Interface edits in a nanobody designed against LgtD

The target is LgtD from Neisseria: MQPLVSVLICAYNVEKYFAQSLSAVVGQTWRNLDILIVDDGSTDGTPAIARRFQEQDGRIRIISNPRNLGFIASLNIGLDELAKSGGGGGIYCAHRCRRYCLPRLD

The starting nanobody, numbered sequentially along its chain, is: QWQLVESGGGLVQAGGSLRLSCTASGFTFSDNRMGWYRQTAGNEREWVAFIYVKGRPIYADSVKGRFTISRDNAKNTVYLQMNSLKPEDTAVYYCATQVTRRDYEMSWGQGTPVTVSS

Predicted starting complex, target first:
């Protein structure tokens, strides 16, 4: 059994890129993932995309901030949530995009 | 069956203070961020404050510096200390959390009314 790997995705107003980025994460060859999306108060289609992927992939969890708090705050919020998971494989954080990054898994 | 029960509301003069409490059951309290919202008649609920799992608080601009959110994991309780109250703080105050992580839905208590008289 592959060890559980946590993937932390911080997102803010990335509707134009988010589906492509999430597709890359859910399609990783490492299958034992805990995928946490921290939506930092998005006002565009980002939440709808996150919800759509979650409906199709039970590995995805979502928490949202009540307003835009910024990348560092969102990262720390996500890391605190993942500290309760007990996973042994490590944490991959968001990669850079125009506002917030998705993880780079290589 | 989860439950959120607010208490501590009441009538207070402008400039006064109140401390709200919310006791939780039916989920793992220490694993969940907790928050406070408020609502006036005919309006949508307005976010007031959240406290995250490790105790990081955040506040709406309208209450920053006057309200303090805190939590006691041993008592499954979140608090809202409201100082320097203004008549515009009059509302029903609701405790909130995201019990399930399937989507963006918040779970709410029944509310505790706060009236600030001028």
């Amino acid at each position: 059994m592959q060890p559980l790997v946590s993937v932390l995705i911080c997102a803010y107003n990335v509707e134009k890129y988010f589906a492509q980025s999430l597709s890359a994460v859910v399609g990783q060859t490492w299958r034992n993932l805990d995928i946490l999306i921290v939506d930092d108060g998005s006002t565009d289609g980002t939440p709808a995309i996150a919800r759509r992927f979650q409906e199709q992939d039970g590995r995805i969890r979502i928490i949202s901030n009540p307003r835009n708090l910024g990348f560092i705050a969102s990262l720390n919020i996500g890391l605190d949530e993942l500290a309760k998971s007990g996973g042994g494989g490590g944490i991959y954080c968001a990669h850079r995009c125009r506002r917030y990054c998705l993880p780079r898994l290589d | 069956q989860w439950q959120l029960v607010e208490s501590g509301g009441g009538l207070v003069q402008a400039g006064g203070s109140l401390r709200l409490s919310c006791t939780a059951s039916g989920f793992t309290f220490s694993d969940n961020r907790m928050g406070w919202y408020r609502q006036t008649a005919g309006n949508e609920r307005e976010w007031v404050a959240f406290i995250y799992v490790k105790g990081r608080p955040i506040y709406a601009d309208s209450v920053k510096g006057r309200f303090t959110i805190s939590r006691d994991n041993a008592k499954n309780t979140v608090y809202l200390q409201m100082n320097s109250l203004k008549p515009e703080d009059t509302a029903v105050y609701y405790c909130a959390t995201q019990v399930t992580r399937r989507d963006y839905e918040m779970s709410w208590g029944q509310g505790t009314p706060v009236t600030v008289s001028s």

All structures and outcomes are computed rather than measured, with each effect drawn from a comparison of predicted interfaces.

1. The first round makes Y52F in CDR2, where the binder's Tyr52 hydrogen-bonds to target Asn65 and rests against Ile77. Predicted affinity is lower than for the starting design, which remains the running best. The variant has no reliable binding pose. Since phenylalanine lacks only the hydroxyl, that group probably matters here.

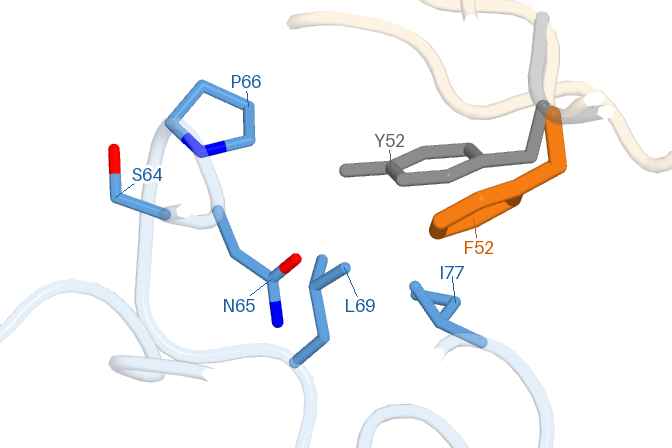
Y52F overlaid on the earlier pose, with the old side chain gray, the new one orange, and target residues, including Asn65 and Ile77, blue. These views use one predicted model apiece and draw its polar contacts as dashes; the text counts only contacts that most of the models share.

2. Q98S shortens a CDR3 glutamine that hydrogen-bonds to the backbone of target Ile62. The result is lower predicted affinity. Placement on the target becomes uncertain, perhaps because serine cannot reach that backbone.

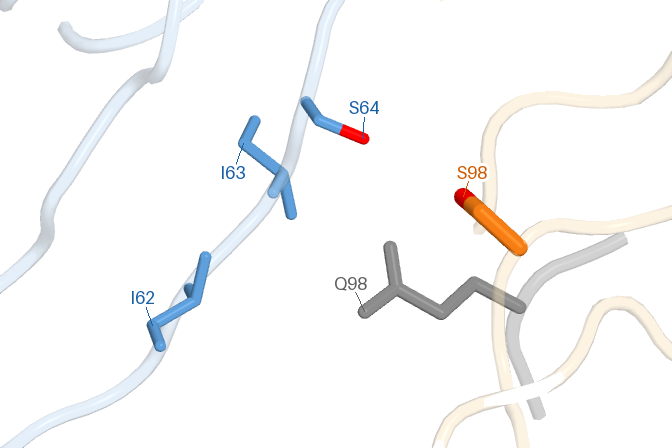
Q98S overlaid on the earlier pose, beside target Ile62, Ile63 and Ser64.

3. Y104L replaces a CDR3 tyrosine that hydrogen-bonds to target Asp39 and lies against it, Pro47, Arg51, Ile62 and Ser64. Predicted affinity is lower, and no dependable pose emerges. In this background, leucine may be a poor substitute for the ring's broad contact.

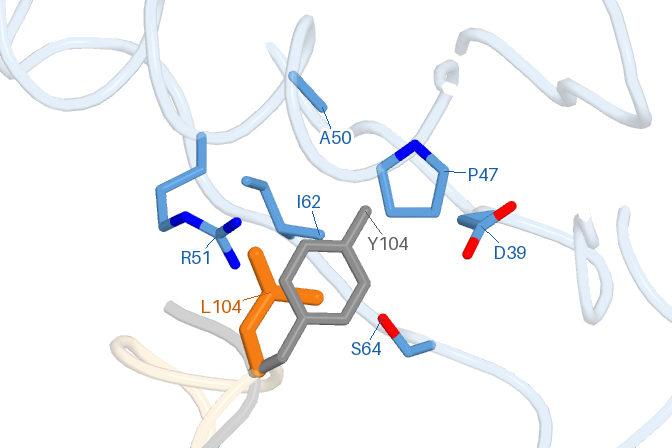
Y104L among target Asp39, Pro47, Arg51, Ile62 and Ser64.

4. Q98L and R101K come together. Binder Gln98 bonds to the backbone of target Ile62, while Arg101 forms a salt bridge with target Glu81, lies against the like-charged Arg61 and bonds through its backbone to Gln54. The pair has lower predicted affinity and an uncertain pose. Leucine's side chain cannot hydrogen-bond and lysine has less reach, so either edit could be responsible.

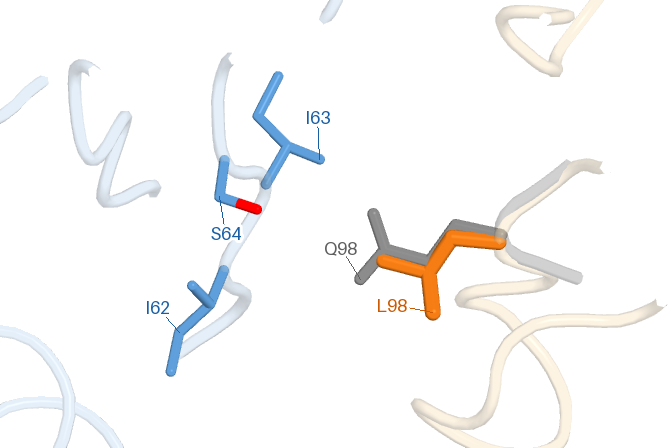
Q98L overlaid on the earlier pose, near target Ile62, Ile63 and Ser64.

5. R33Y changes a CDR1 arginine that hydrogen-bonds to the backbone of target Ser64. Predicted affinity comes out lower. No trustworthy pose results; a rigid, neutral ring may be unable to stand in for a flexible, charged donor.

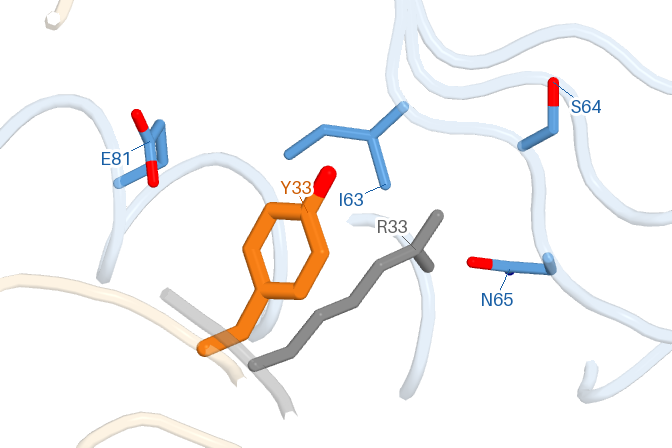
R33Y with target Ile63, Ser64, Asn65 and Glu81.

6. R33S puts a small polar residue in place of the same arginine, the partner of target Ser64. Again predicted affinity is lower, with the pose unresolved. Serine presumably lacks the length or charge that suits this position.

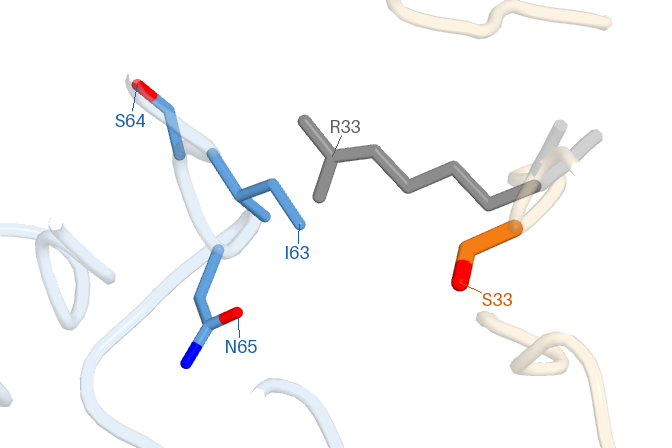
R33S with target Ile63, Ser64 and Asn65.

7. F50H alters the CDR2 phenylalanine resting on target Pro66. This variant has lower predicted affinity and cannot be placed reliably. Aromatic faces pack well against proline, and the smaller, more polar histidine may do so less effectively.

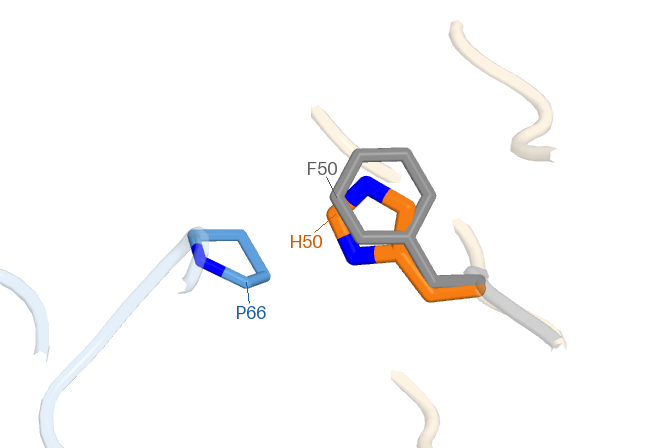
F50H overlaid on the earlier pose, next to target Pro66.

8. S30E adds a negative charge at a CDR1 serine that only grazes target Lys84. Predicted affinity is essentially unchanged, so the edit is not kept. Glutamate also just brushes the lysine, and binder Tyr104 loses its hydrogen bond to target Asp39. The position seems too peripheral for a useful charge pair.

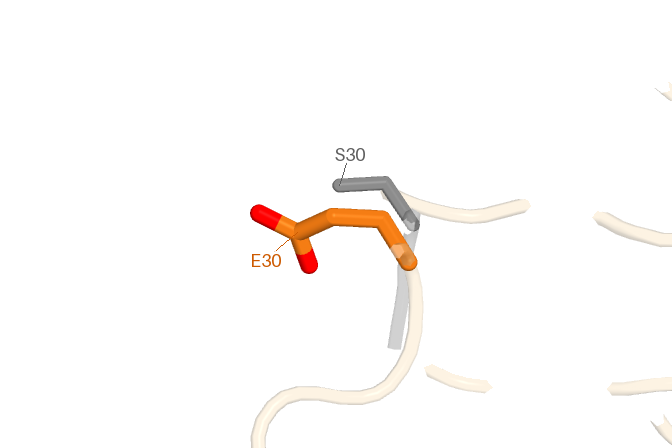
S30E, with no target residue near enough to draw.

9. I58L and R102Y alter CDR2 Ile58, which contacts target Pro66 and Leu69, and CDR3 Arg102, which skims target Gln54. Together they give lower predicted affinity. With no reliable pose, the effects of altered branching and lost charge cannot be separated.

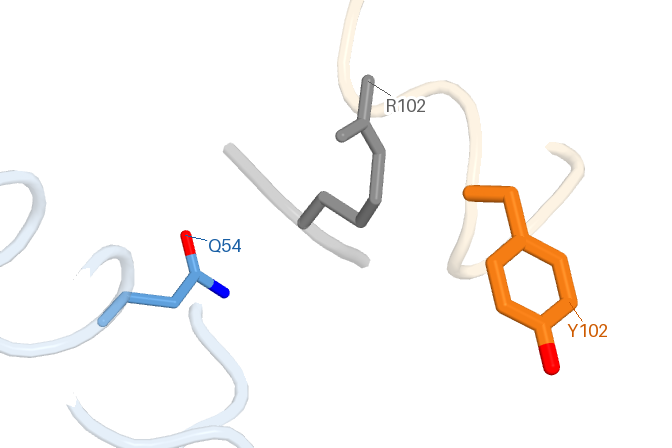
R102Y overlaid on the earlier pose, beside target Gln54.

10. D103P replaces a CDR3 aspartate in marginal contact with target Ile62. Predicted affinity is higher, and this variant becomes the running best. Pro103 packs against Ile62, and the backbone of binder Thr100 gains hydrogen bonds to target Gln54 and the Ile62 backbone. Binder Arg56 meets target Ile77, while Tyr104 stops packing on target Asp39. Proline may stiffen the loop in a shape suited to backbone pairing.

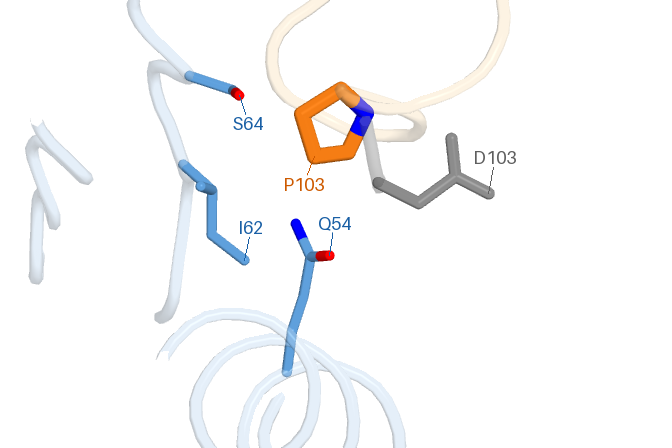
D103P with target Gln54, Ile62 and Ser64.

11. R33W and T100F introduce two aromatic rings. Binder Arg33 now touches target Ile63 as well as bonding to Ser64; Thr100 lies against target Arg61 and Ile62 and makes the backbone bonds just described. Predicted affinity is far lower, and no credible pose remains. Either ring could crowd the target strand.

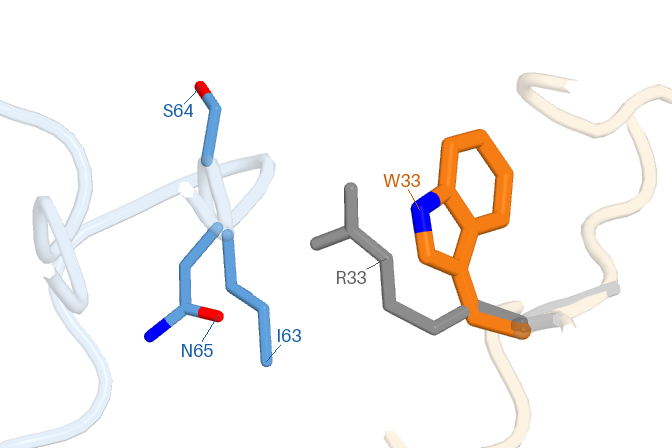
R33W overlaid on the earlier pose, by target Ile63, Ser64 and Asn65.

12. R33K exchanges the arginine contacting target Ile63 and Ser64 for another basic residue. Predicted affinity stays about level, and the running best keeps arginine. Lysine retains the Ser64 backbone bond but not the Ile63 packing, and binder Arg56 leaves target Ile77. A long, positive donor appears sufficient here.

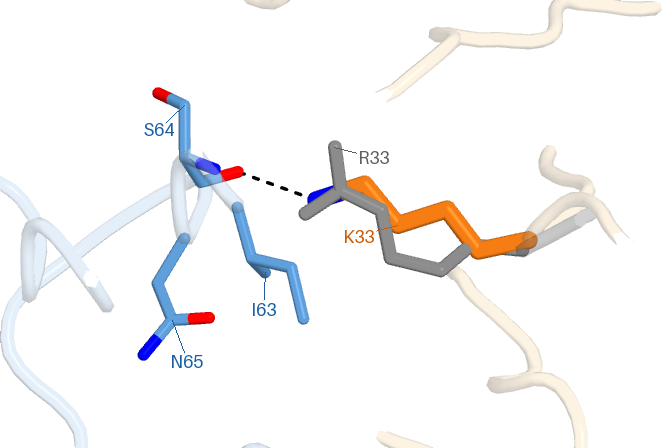
R33K beside target Ile63, Ser64 and Asn65.

13. Y52T shrinks the tyrosine that bonds to target Asn65 and touches Ile77. The edit gives higher predicted affinity and is carried forward. Thr52 packs against Ile77 and Asp80 on the target helix and hydrogen-bonds to Asp80. Binder Trp47 and Phe50 gain contact with target Leu69, and Phe50 also with Ile77. Binder Arg56, Ile58 and Tyr59 lose their respective links to target Ile77, Pro66 and Arg67. Unlike phenylalanine, threonine keeps a hydroxyl, and its small size may let its neighbours settle closer.

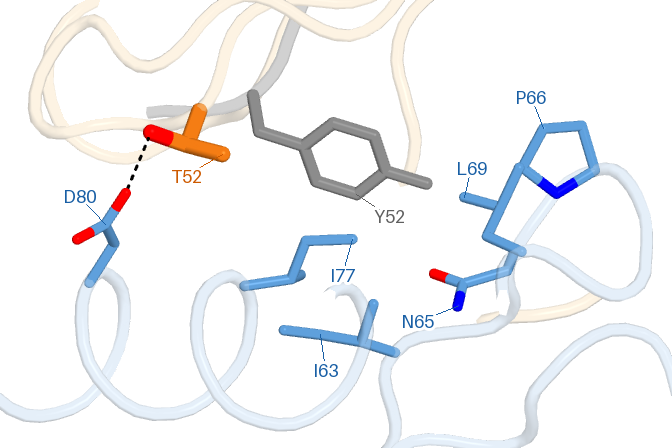
Y52T among target Asn65, Leu69, Ile77 and Asp80.

14. V99S and Y104I both fall in CDR3. Val99 has no steady target contact, whereas Tyr104 bonds to target Asp39 and touches Pro47, Arg51, Ile62 and Ser64. Predicted affinity is higher, and both edits join the running best. Ser99 grazes Ile62, and Ile104 keeps only Arg51. Binder Arg102 now packs against target Gln54, while Gln98 loses a bond to the backbone of target Ser64. These contacts do not explain the gain, and neither edit can be credited alone. The earlier Y104L was made in a different background.

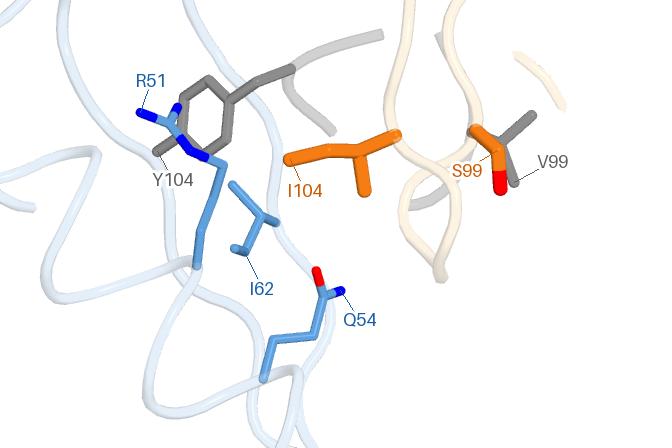
Y104I and V99S near target Arg51, Gln54 and Ile62, with the old binder overlaid on the new pose.

15. R33A and F50L trim binder Arg33, which rests on target Ile63, and Phe50, which spans target Pro66, Leu69 and Ile77. Much lower predicted affinity follows. The pose shifts: Ala33 makes no lasting contact, Leu50 reaches only Ile77, and binder Thr100 leaves target Arg61. Lost packing at either site could account for this.

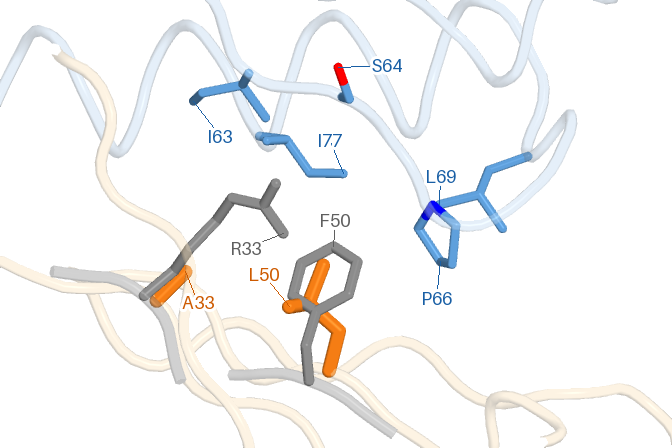
F50L and R33A with target Ile63, Pro66, Leu69 and Ile77.

16. D31I replaces a CDR1 aspartate lightly touching target Glu81 and Lys84. Predicted affinity is lower. Ile31 packs against Lys84 and binder Asp61 gains a salt bridge with target Arg67, but Arg33 loses target Ile63. The contacts give no clear explanation, though a hydrophobic group may suit this charged edge poorly.

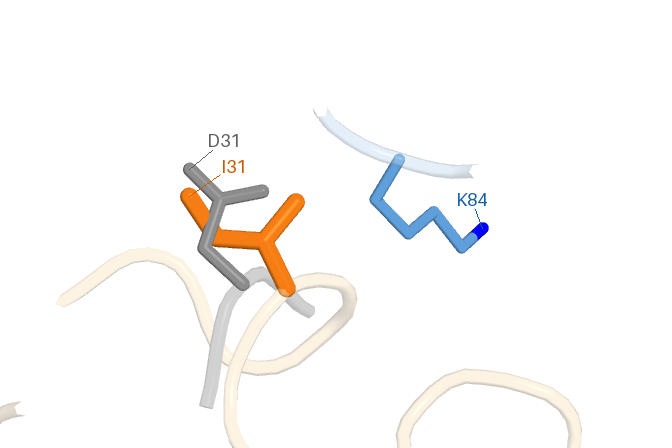
D31I next to target Lys84.

17. R56M and T100V are made together. CDR2 Arg56 lies against target Asn76 and forms a salt bridge with Asp80; Thr100 engages target Gln54, Arg61 and Ile62. For this pair, predicted affinity is lower. Val100 preserves threonine's contacts, while Met56 touches Asn76 and Ile77 without the salt bridge. The backbones of binder Val53 and Lys54 gain bonds to Asp80, and Arg33 loses target Ile63. The missing charge pair is a plausible cause, but is not isolated.

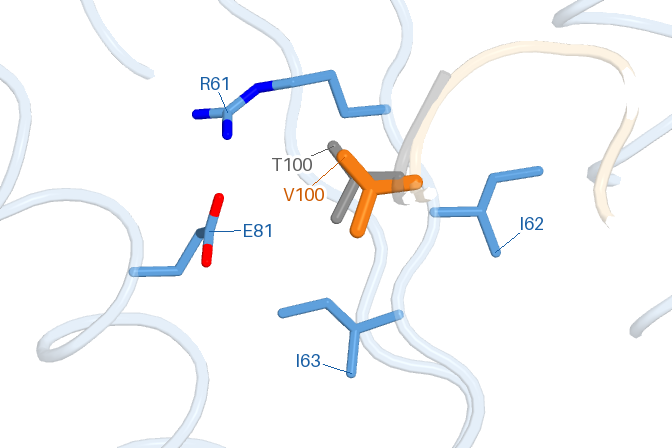
T100V with target Arg61, Ile62, Ile63 and Glu81.

18. R56K keeps the charge of the arginine that meets target Asn76 and Asp80. Predicted affinity is far lower. Lysine scarcely reaches Asn76 and forms no salt bridge, suggesting that arginine's length and forked guanidinium group matter beyond charge alone.

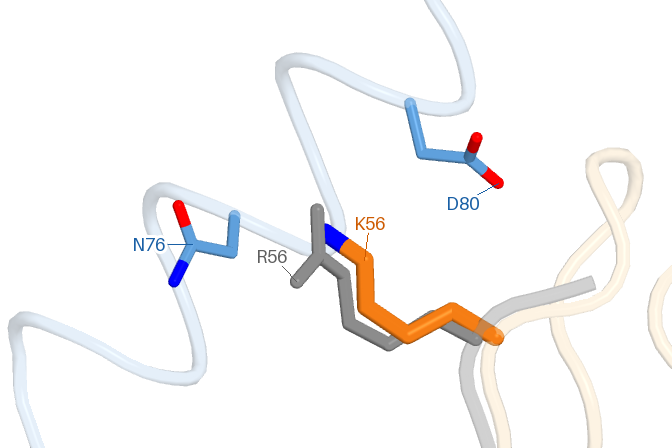
R56K beside target Asn76 and Asp80.

The best design overall comes from round 14 and carries Y52T, V99S, D103P and Y104I. Its predicted affinity is far higher than that of the start, and its interface is modelled with confidence.

Its sequence is: QWQLVESGGGLVQAGGSLRLSCTASGFTFSDNRMGWYRQTAGNEREWVAFITVKGRPIYADSVKGRFTISRDNAKNTVYLQMNSLKPEDTAVYYCATQSTRRPIEMSWGQGTPVTVSS

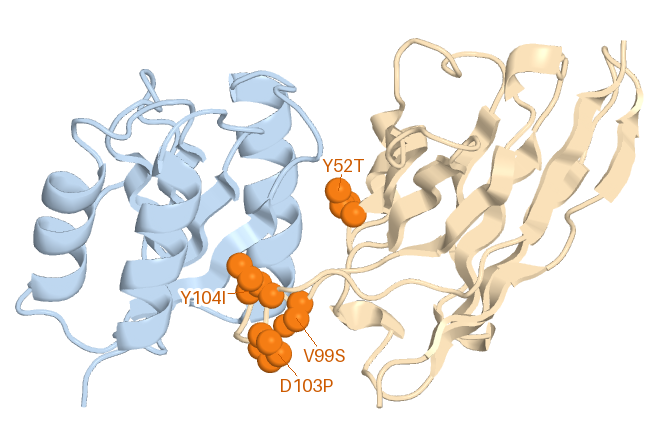
The final complex, with the target pale blue, the binder pale orange and side chains that differ from the start as orange spheres.

The predictions favor a binder that engages both the target helix around Asp80 and the strand around Ile62. At the helix, they prefer a small hydroxyl-bearing residue at binder position 52 and arginine at 56, both bonding to Asp80, with binder Val53 and Lys54 packing alongside. Binder Trp47, Phe50 and Ile58 supply aromatic and aliphatic cover for target Pro66, Leu69 and Ile77.

Along the strand, they favor proline at binder position 103, backbone pairing through Thr100, and a long basic side chain at 33. Binder Arg101 and Arg102 extend the contact to target Arg61, Gln54 and Glu55, while Ser99 and Ile104 are supported only as a pair. The predictions argue against lysine at binder position 56, phenylalanine at 52, histidine at 50, isoleucine at 31, serine at 98, and small or aromatic residues at 33.